Researcher: The target is the DUF904 domain-containing protein from Methylocella silvestris, and the binder is a nanobody. Here are the two chains, each numbered sequentially from its first residue.
Target sequence: MNKAELLEQLSAAIDAIARSEELVANQRQIVDLFERQRQDAIQAKEMLEQFEEILASQMANRDRLLKELSEISG
Starting binder sequence: QVKLQESGGGLVQPGGSLRLSCASSVPLSSIAFIGWYRQAPGKQRELVAGIYPDGNTLYADSVKGRFTISRDDAKNTVFLQMNSLTTEDTAVYYCNALRSRARKLPEYWGQGTQVTVSS

Structure prediction before any mutation:
Amino acid sequence: MNKAELLEQLSAAIDAIARSEELVANQRQIVDLFERQRQDAIQAKEMLEQFEEILASQMANRDRLLKELSEISG
Amino acid sequence: QVKLQESGGGLVQPGGSLRLSCASSVPLSSIAFIGWYRQAPGKQRELVAGIYPDGNTLYADSVKGRFTISRDDAKNTVFLQMNSLTTEDTAVYYCNALRSRARKLPEYWGQGTQVTVSS
Repeated sequence: MNKAELLEQLSAAIDAIARSEELVANQRQIVDLFERQRQDAIQAKEMLEQFEEILASQMANRDRLLKELSEISG
Repeated sequence: QVKLQESGGGLVQPGGSLRLSCASSVPLSSIAFIGWYRQAPGKQRELVAGIYPDGNTLYADSVKGRFTISRDDAKNTVFLQMNSLTTEDTAVYYCNALRSRARKLPEYWGQGTQVTVSS
């Protein structure tokens, strides 16, 4: 993969992370609303865990692309 | 891929009622959360109500007691019954679905339906 292709994939990875961070933040607000209303938040918390796993996977992909880019530059 | 289509919006007087529908292209049993959000001009999109597969529901403080969310699994449709409407309920209402699969961003949105509460 050439440098231009890596930079394009890295840009897409960063955009995906930003969207997932927003999703996580919104889900945390939903969990907080359940708890404030003294409702069972277990399903909302399970979804939060799922979204955090997606974010972690996307961050790992970004880190892999950064490593590949450094190897071309090195 | 999930497609969501809202309907039921319109113009209504204060104190009136509307019933919104959100039809899903997939069985509701495959969806972990279906919610209604709304966005008024110049404001951020906000959660209105949500429903989980076990029937557990959530309502924003501003609509609790006035709005009721429900689901009909046979019709693949989620409903929002909106009673005692005020001008502050004027917004575009969006249906949102979250899948329980953890491999990609699991979020889907409808195109929105306008609700206008005006004298």
How does the starting design sit on the target?

Modeller: Nothing here comes from a binding experiment: the structures and the effects of the mutations are all computed. In the model, the binder lies along the target's helices and uses all three CDR loops. From CDR1, A32 and F33 rest against target M47. In CDR2, Y52 covers target F34, Q43 and A44, while L58 sits against L33 and F34. Around them is a polar rim: D54 hydrogen-bonds to target Q43, N56 reaches the backbone of D40, and the backbones of T57 and Y59 bond to Q39 and Q37. Framework residue D61 forms a salt bridge with target R36 and a hydrogen bond to Q37. In CDR3, L98 meets target M47 and F51, L105 meets L23, P106 meets F51 and I54, and the backbone of R101 bonds to Q50. This is the first parent sequence.

Researcher: Trial 1 is a single mutation at the end of CDR2. Consider Y59K. Does it raise, lower or preserve binding to the target?

Modeller: It preserves it, by prediction, so the parent sequence stays. Y59 holds target Q37 through its backbone, and K59 does the same. The side chain probably matters little because it isn't what makes the bond. P106 loses its contacts with target F51 and I54 in this model, without a predicted cost.

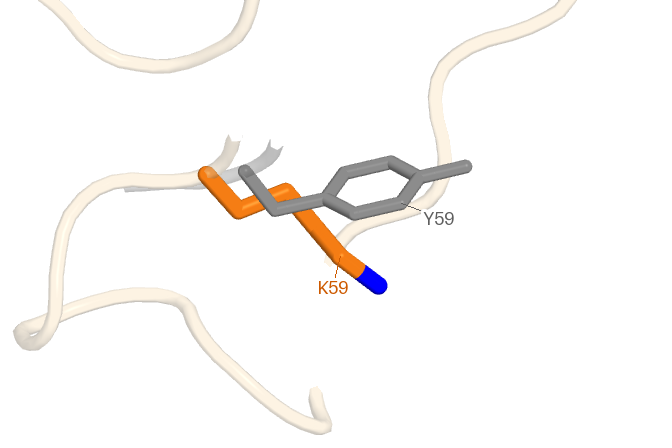
Close-up of Y59K, with the old side chain in gray and the new one in orange; target residues would be blue, but none is close enough to be drawn. These views use one predicted model apiece and draw its polar contacts as dashes; the description keeps to bonds found in a majority of the models.

Researcher: Trial 2 pairs N56S in CDR2 with S100H in CDR3. Does the variant gain or lose affinity compared with the parent sequence?

Modeller: It is predicted to lose affinity, and the parent sequence is kept. N56 bonds to the backbone of target D40; S56 is shorter and manages only a slight touch on Q43. At position 100, serine and histidine alike make only marginal contact with target Q50. F33 gains a contact with I30, which doesn't rescue the design. The pair alone can't say which mutation is responsible.

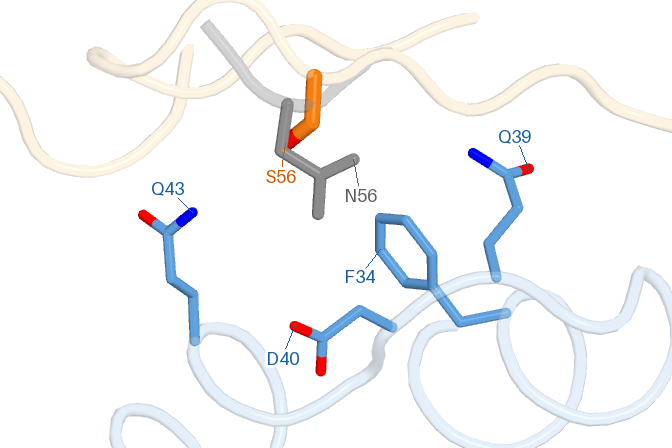
Close-up of N56S, with target residues F34, Q39, D40 and Q43.

Researcher: Trial 3 takes N56S by itself. Would you expect it to destabilise the complex?

Modeller: No, predicted stability stays about the same, and the parent sequence is unchanged. The bond from N56 to the D40 backbone goes, but here S56 hydrogen-bonds to target Q43 instead. One small polar side chain probably stands in for another. Y52 also picks up M47, while T57 loses its backbone bond to Q39. Set beside trial 2, this points to S100H, at least alongside N56S, as the source of that predicted loss, though the contacts at position 100 don't show why.

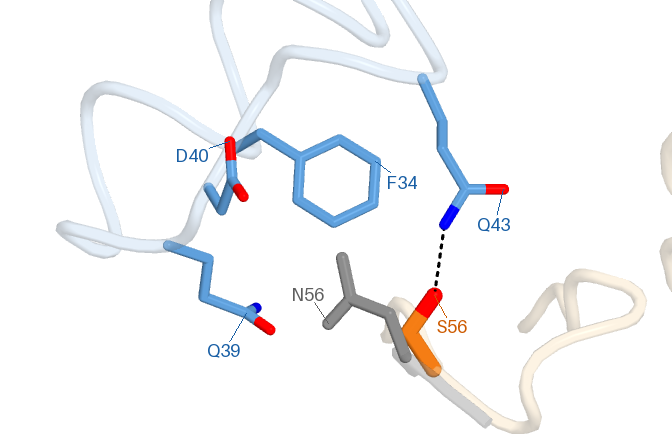
Close-up of N56S on its own, with target residues F34, Q39, D40 and Q43.

Researcher: Trial 4 changes two neighbours in CDR2. Say we engineer L58P and Y59L into the binder. Gain, loss or no real change?

Modeller: No real change is predicted, and the parent sequence stands. L58 sits against target L33 and F34; P58 keeps F34 and trades L33 for I30, so the spot remains hydrophobic. L59 keeps the backbone bond to Q37, as K59 does. Elsewhere, Y52 gains a hydrogen bond to Q27 and a contact with I30, which F33 also reaches. Against that, D54 loses its bond to Q43, T57 its bond to Q39, and P106 its contact with F51. The gains and losses may roughly cancel.

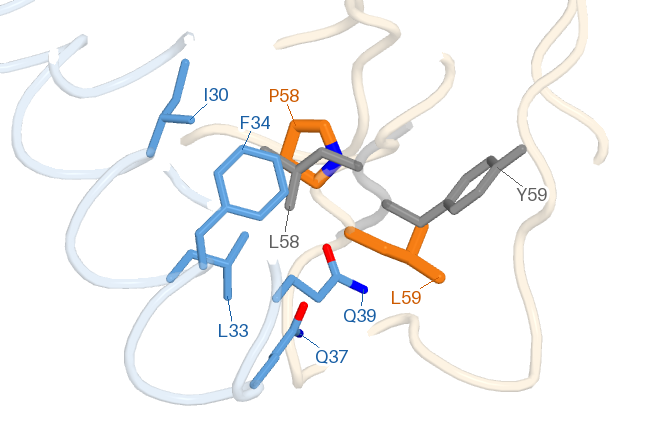
Close-up of L58P and Y59L, with target residues I30, L33, F34, Q37 and Q39.

Researcher: Trial 5 moves to CDR3. Suppose someone swaps in L98M and S100T. Is that an upgrade for binding?

Modeller: It's more of a wash in the predictions, so the parent sequence remains. L98 touches target M47 and F51, and M98 keeps both while adding L23. T100 rests more firmly against Q50 than S100 does, and Y52 gains M47. These extra contacts bring no predicted benefit, and the model doesn't show why.

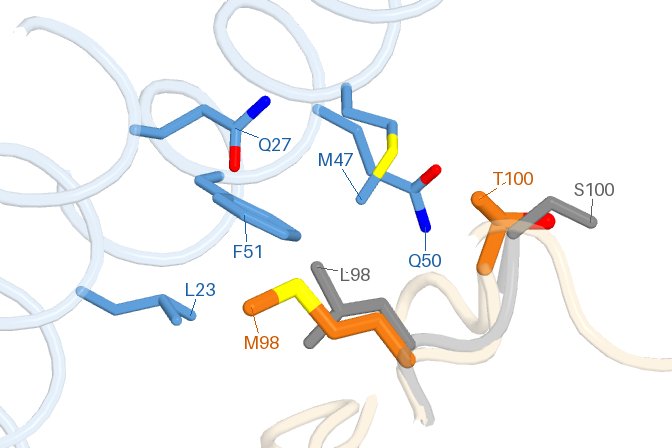
Close-up of L98M and S100T, with target residues L23, Q27, M47, Q50 and F51.

Researcher: Trial 6 combines D54R in CDR2 with R101S in CDR3. Does the pair raise, lower or preserve binding?

Modeller: It lowers it, by prediction, and the parent sequence stays. D54 uses its side chain to bond to target Q43. R54 lies against Q43 and bonds to it through its backbone instead. R101 gives up its backbone bond to Q50, and S101 just grazes I54. T57 loses Q39 and P106 loses both F51 and I54, although Y52 gains Q27 and M47 and L58 gains I30. Swapping an acidic side chain for a larger basic one may be part of the problem, but the two mutations can't be separated.

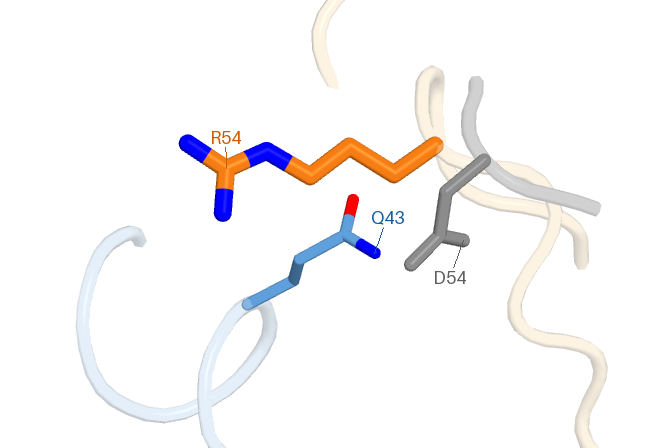
Close-up of D54R, with target residue Q43.

Researcher: Trial 7 is S100R, in CDR3. Does this variant gain or lose affinity?

Modeller: Neither; predicted affinity is conserved, and so is the parent sequence. S100 only brushes target Q50, and R100 does no more, despite its length and charge. The long side chain probably finds no partner here. P106 loses its contact with I54, again without a visible penalty.

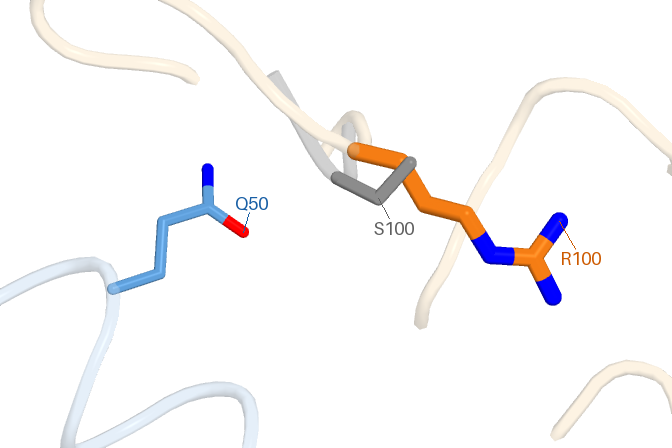
Close-up of S100R, with target residue Q50.

Researcher: Trial 8 joins A32G in CDR1 to L98I in CDR3. Is the complex likely to be destabilised?

Modeller: No, its predicted stability is about the same, and the parent sequence carries on. A32 rests against target M47, while G32, with no side chain, has only a trace of that contact. I98 keeps both M47 and F51, as expected for a hydrophobic residue of the same size. Y52 gains M47, which may make up for what G32 gives away.

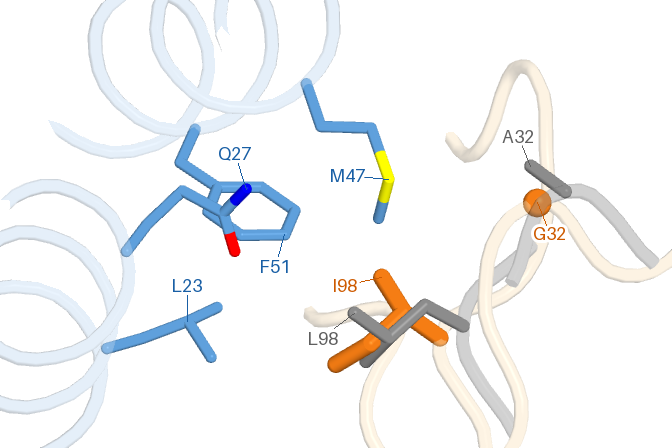
Close-up of A32G and L98I, with target residues L23, Q27, M47 and F51.

Researcher: Trial 9 has two CDR2 mutations, Y52W and Y59R. Gain, loss or no real change?

Modeller: A loss is predicted, so the parent sequence is retained. Yet W52 keeps all of Y52's contacts, with target F34, Q43 and A44, and adds M47. R59 keeps the backbone bond to Q37. The contacts don't explain the drop, and the pair doesn't show which mutation causes it.

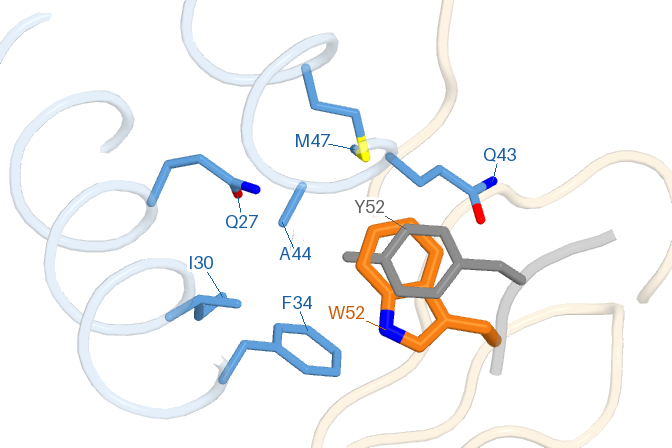
Close-up of Y52W, with target residues Q27, I30, F34, Q43, A44 and M47.

Researcher: Trial 10 returns to Y52, this time as Y52F together with N56L. Is it an upgrade?

Modeller: No, it's a large predicted downgrade, and the parent sequence stays. Y52 covers target F34, Q43 and A44, and N56 bonds to the D40 backbone. For the variant, the model gives no trustworthy placement of F52 or L56, so there are no new contacts to compare. Both mutations remove a polar group from a partly polar surface, which may contribute. Losing the D40 bond can't be the whole story, since N56S loses it at no predicted cost.

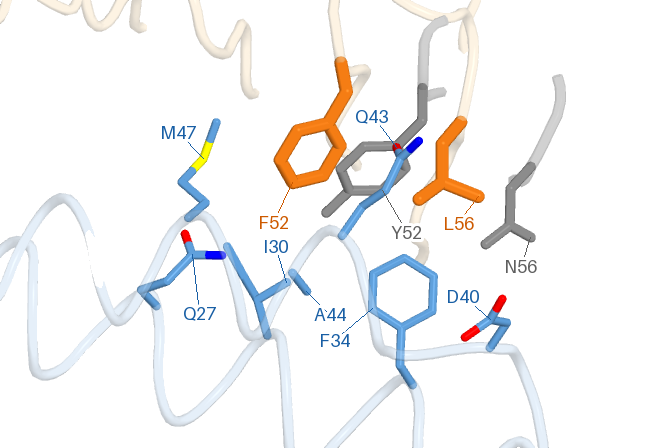
Close-up of Y52F and N56L, with target residues Q27, I30, F34, D40, Q43, A44 and M47.

Researcher: Trial 11 pairs Y52K in CDR2 with S100N in CDR3. Does it raise, lower or preserve binding?

Modeller: It is predicted to lower it, leaving the parent sequence in place. Again the model can't place the variant reliably, so the fate of Y52's contacts with target F34, Q43 and A44, and of S100's faint touch on Q50, is unknown. Lysine replaces an aromatic ring with a flexible charged chain, probably a poor match for F34 and A44. S100N may also contribute.

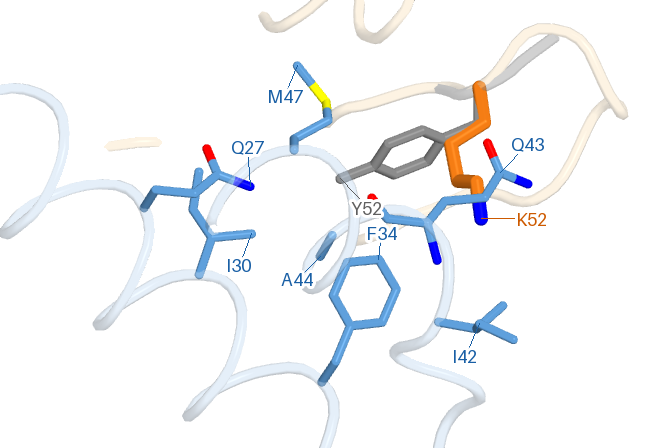
Close-up of Y52K, with the variant laid onto the earlier design's pose and target residues Q27, I30, F34, I42, Q43, A44 and M47.

Researcher: Trial 12 is S100Q, in CDR3. Does affinity go up or down against the parent sequence?

Modeller: Neither way, according to the prediction, and the parent sequence holds. Q100 makes the same marginal contact with target Q50 as S100, so the longer polar side chain seems to add nothing. R101 loses its backbone bond to Q50 and P106 loses I54, while Y52 gains M47.

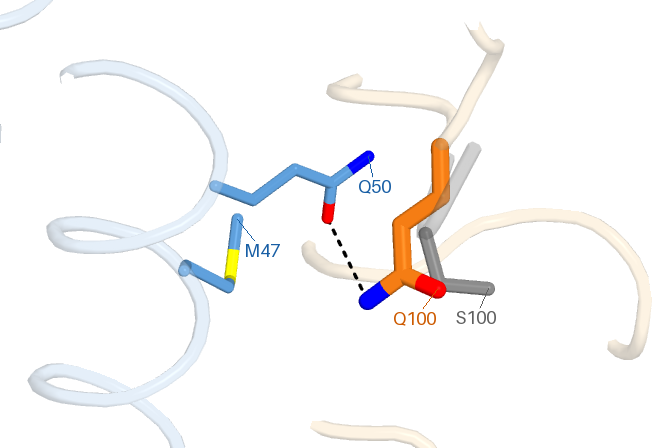
Close-up of S100Q, with target residues M47 and Q50.

Researcher: Trial 13 is P106G, near the end of CDR3. Would it destabilise the complex?

Modeller: No, predicted stability is much the same, and the parent sequence stays. P106 meets target F51 and I54; G106, lacking a side chain, has no lasting contact. L105 takes over both residues, which probably compensates. D54 also settles against Q43, while R101 loses its backbone bond to Q50.

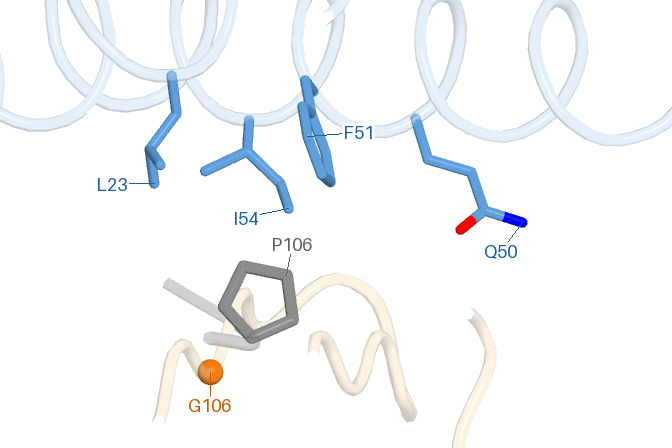
Close-up of P106G, with target residues L23, Q50, F51 and I54.

Researcher: Trial 14 is L58I, in CDR2. Gain, loss or no real change?

Modeller: A gain is predicted, so L58I is carried forward into a new parent sequence. I58 touches the same target residues as L58, namely L33 and F34, and D54 even loses its hydrogen bond to Q43. The contact list doesn't account for the improvement. A slightly better fit of the branched side chain is possible, but that is only a guess.

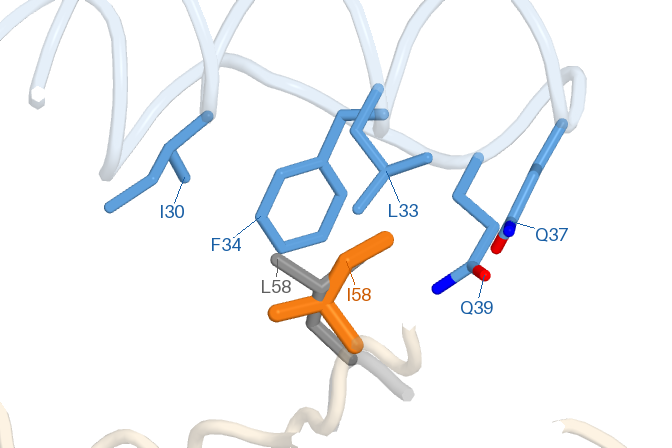
Close-up of L58I, with target residues I30, L33, F34, Q37 and Q39.

Researcher: Trial 15 adds two CDR3 mutations, S100M and P106L, to the parent sequence with I58. An upgrade?

Modeller: Yes, a predicted upgrade, and both mutations join L58I in the parent sequence. S100 scarcely meets target Q50, whereas M100 lies against Q50, F51 and I54. Its long, hydrophobic side chain probably suits this patch better than serine. At position 106, neither proline in this parent nor leucine holds a steady contact. Y52 gains a hydrogen bond to Q27, D54 a contact with Q43, and N56 one with F34. M100 has the clearer local explanation, but the pair was never split.

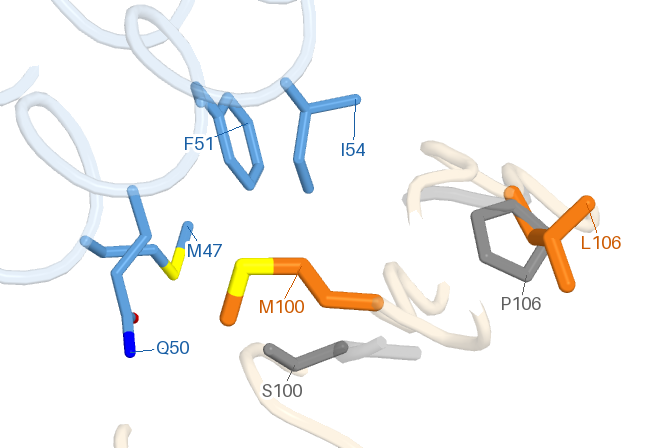
Close-up of S100M and P106L, with the old binder laid onto the new pose and target residues M47, Q50, F51 and I54.

Researcher: Trial 16 puts L98Q and R103N, both in CDR3, on top of that. Does binding rise, fall or hold?

Modeller: It rises, by prediction, and both mutations are kept. L98 touches target M47 and F51; Q98 keeps F51, swaps M47 for L23, and hydrogen-bonds to Q27. R103 only skims I54, S57 and Q58, while N103 bonds to S57 and, through its backbone, to Q58. The likely reason is that polar side chains find polar partners here. A32 gains F51, Y52 gains I30 and P53 gains M47. There are losses too: F33 leaves M47, L105 leaves L23, and D61 gives up its salt bridge with R36. The two mutations' shares can't be separated.

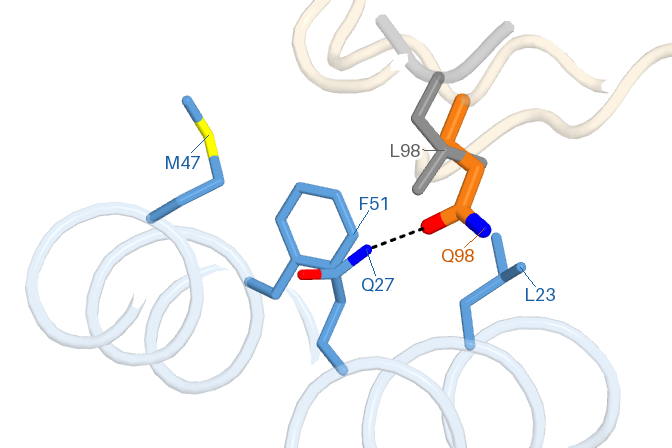
Close-up of L98Q, with target residues L23, Q27, M47 and F51.

Researcher: Which sequence is the best overall, and what does it carry?

Modeller: It is the one from trial 16, with L58I, S100M, P106L, L98Q and R103N. It is predicted to bind far better than the starting design, with a confidently modelled interface.
Final binder sequence: QVKLQESGGGLVQPGGSLRLSCASSVPLSSIAFIGWYRQAPGKQRELVAGIYPDGNTIYADSVKGRFTISRDDAKNTVFLQMNSLTTEDTAVYYCNAQRMRANKLLEYWGQGTQVTVSS

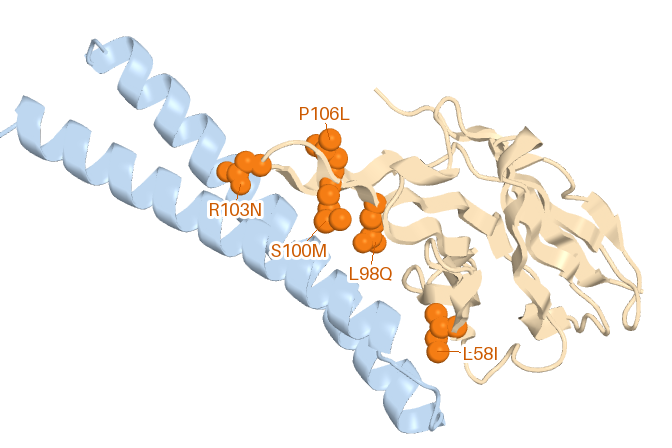
The whole final complex, with the target in pale blue, the binder in pale orange, and the side chains that differ from the start as orange spheres.

Researcher: What does this target want from a binder?

Modeller: The predictions favor a hydrophobic core with polar contacts around it. At position 52, keep tyrosine: in the final model it spans target I30, F34, Q43, A44 and M47 and bonds to Q27. Tryptophan, phenylalanine and lysine all come with predicted losses, though each arrives with a second mutation. At 58, use a hydrophobic side chain against L33 and F34, with isoleucine favored over leucine.

At 100, a long hydrophobic side chain looks best: methionine reaches M47, Q50, F51 and I54 in the final model. Arginine and glutamine add nothing there, and histidine looks harmful beside N56S. At 98, methionine and isoleucine are tolerated, but glutamine, tested with R103N, can touch L23 and F51 and still bond to Q27. At 103, asparagine suits the polar pair S57 and Q58.

Some positions are forgiving. Y59 holds Q37 through its backbone, so its side chain can vary, though Y59R appears only in a losing pair. N56 tolerates serine; leucine there is doubtful, having been tried only with Y52F. P106 tolerates glycine, and leucine there is untested alone. Avoid reversing the charge at D54 together with R101S. Finally, don't just count contacts: some variants gain them without a predicted benefit, and L58I improves without any new ones.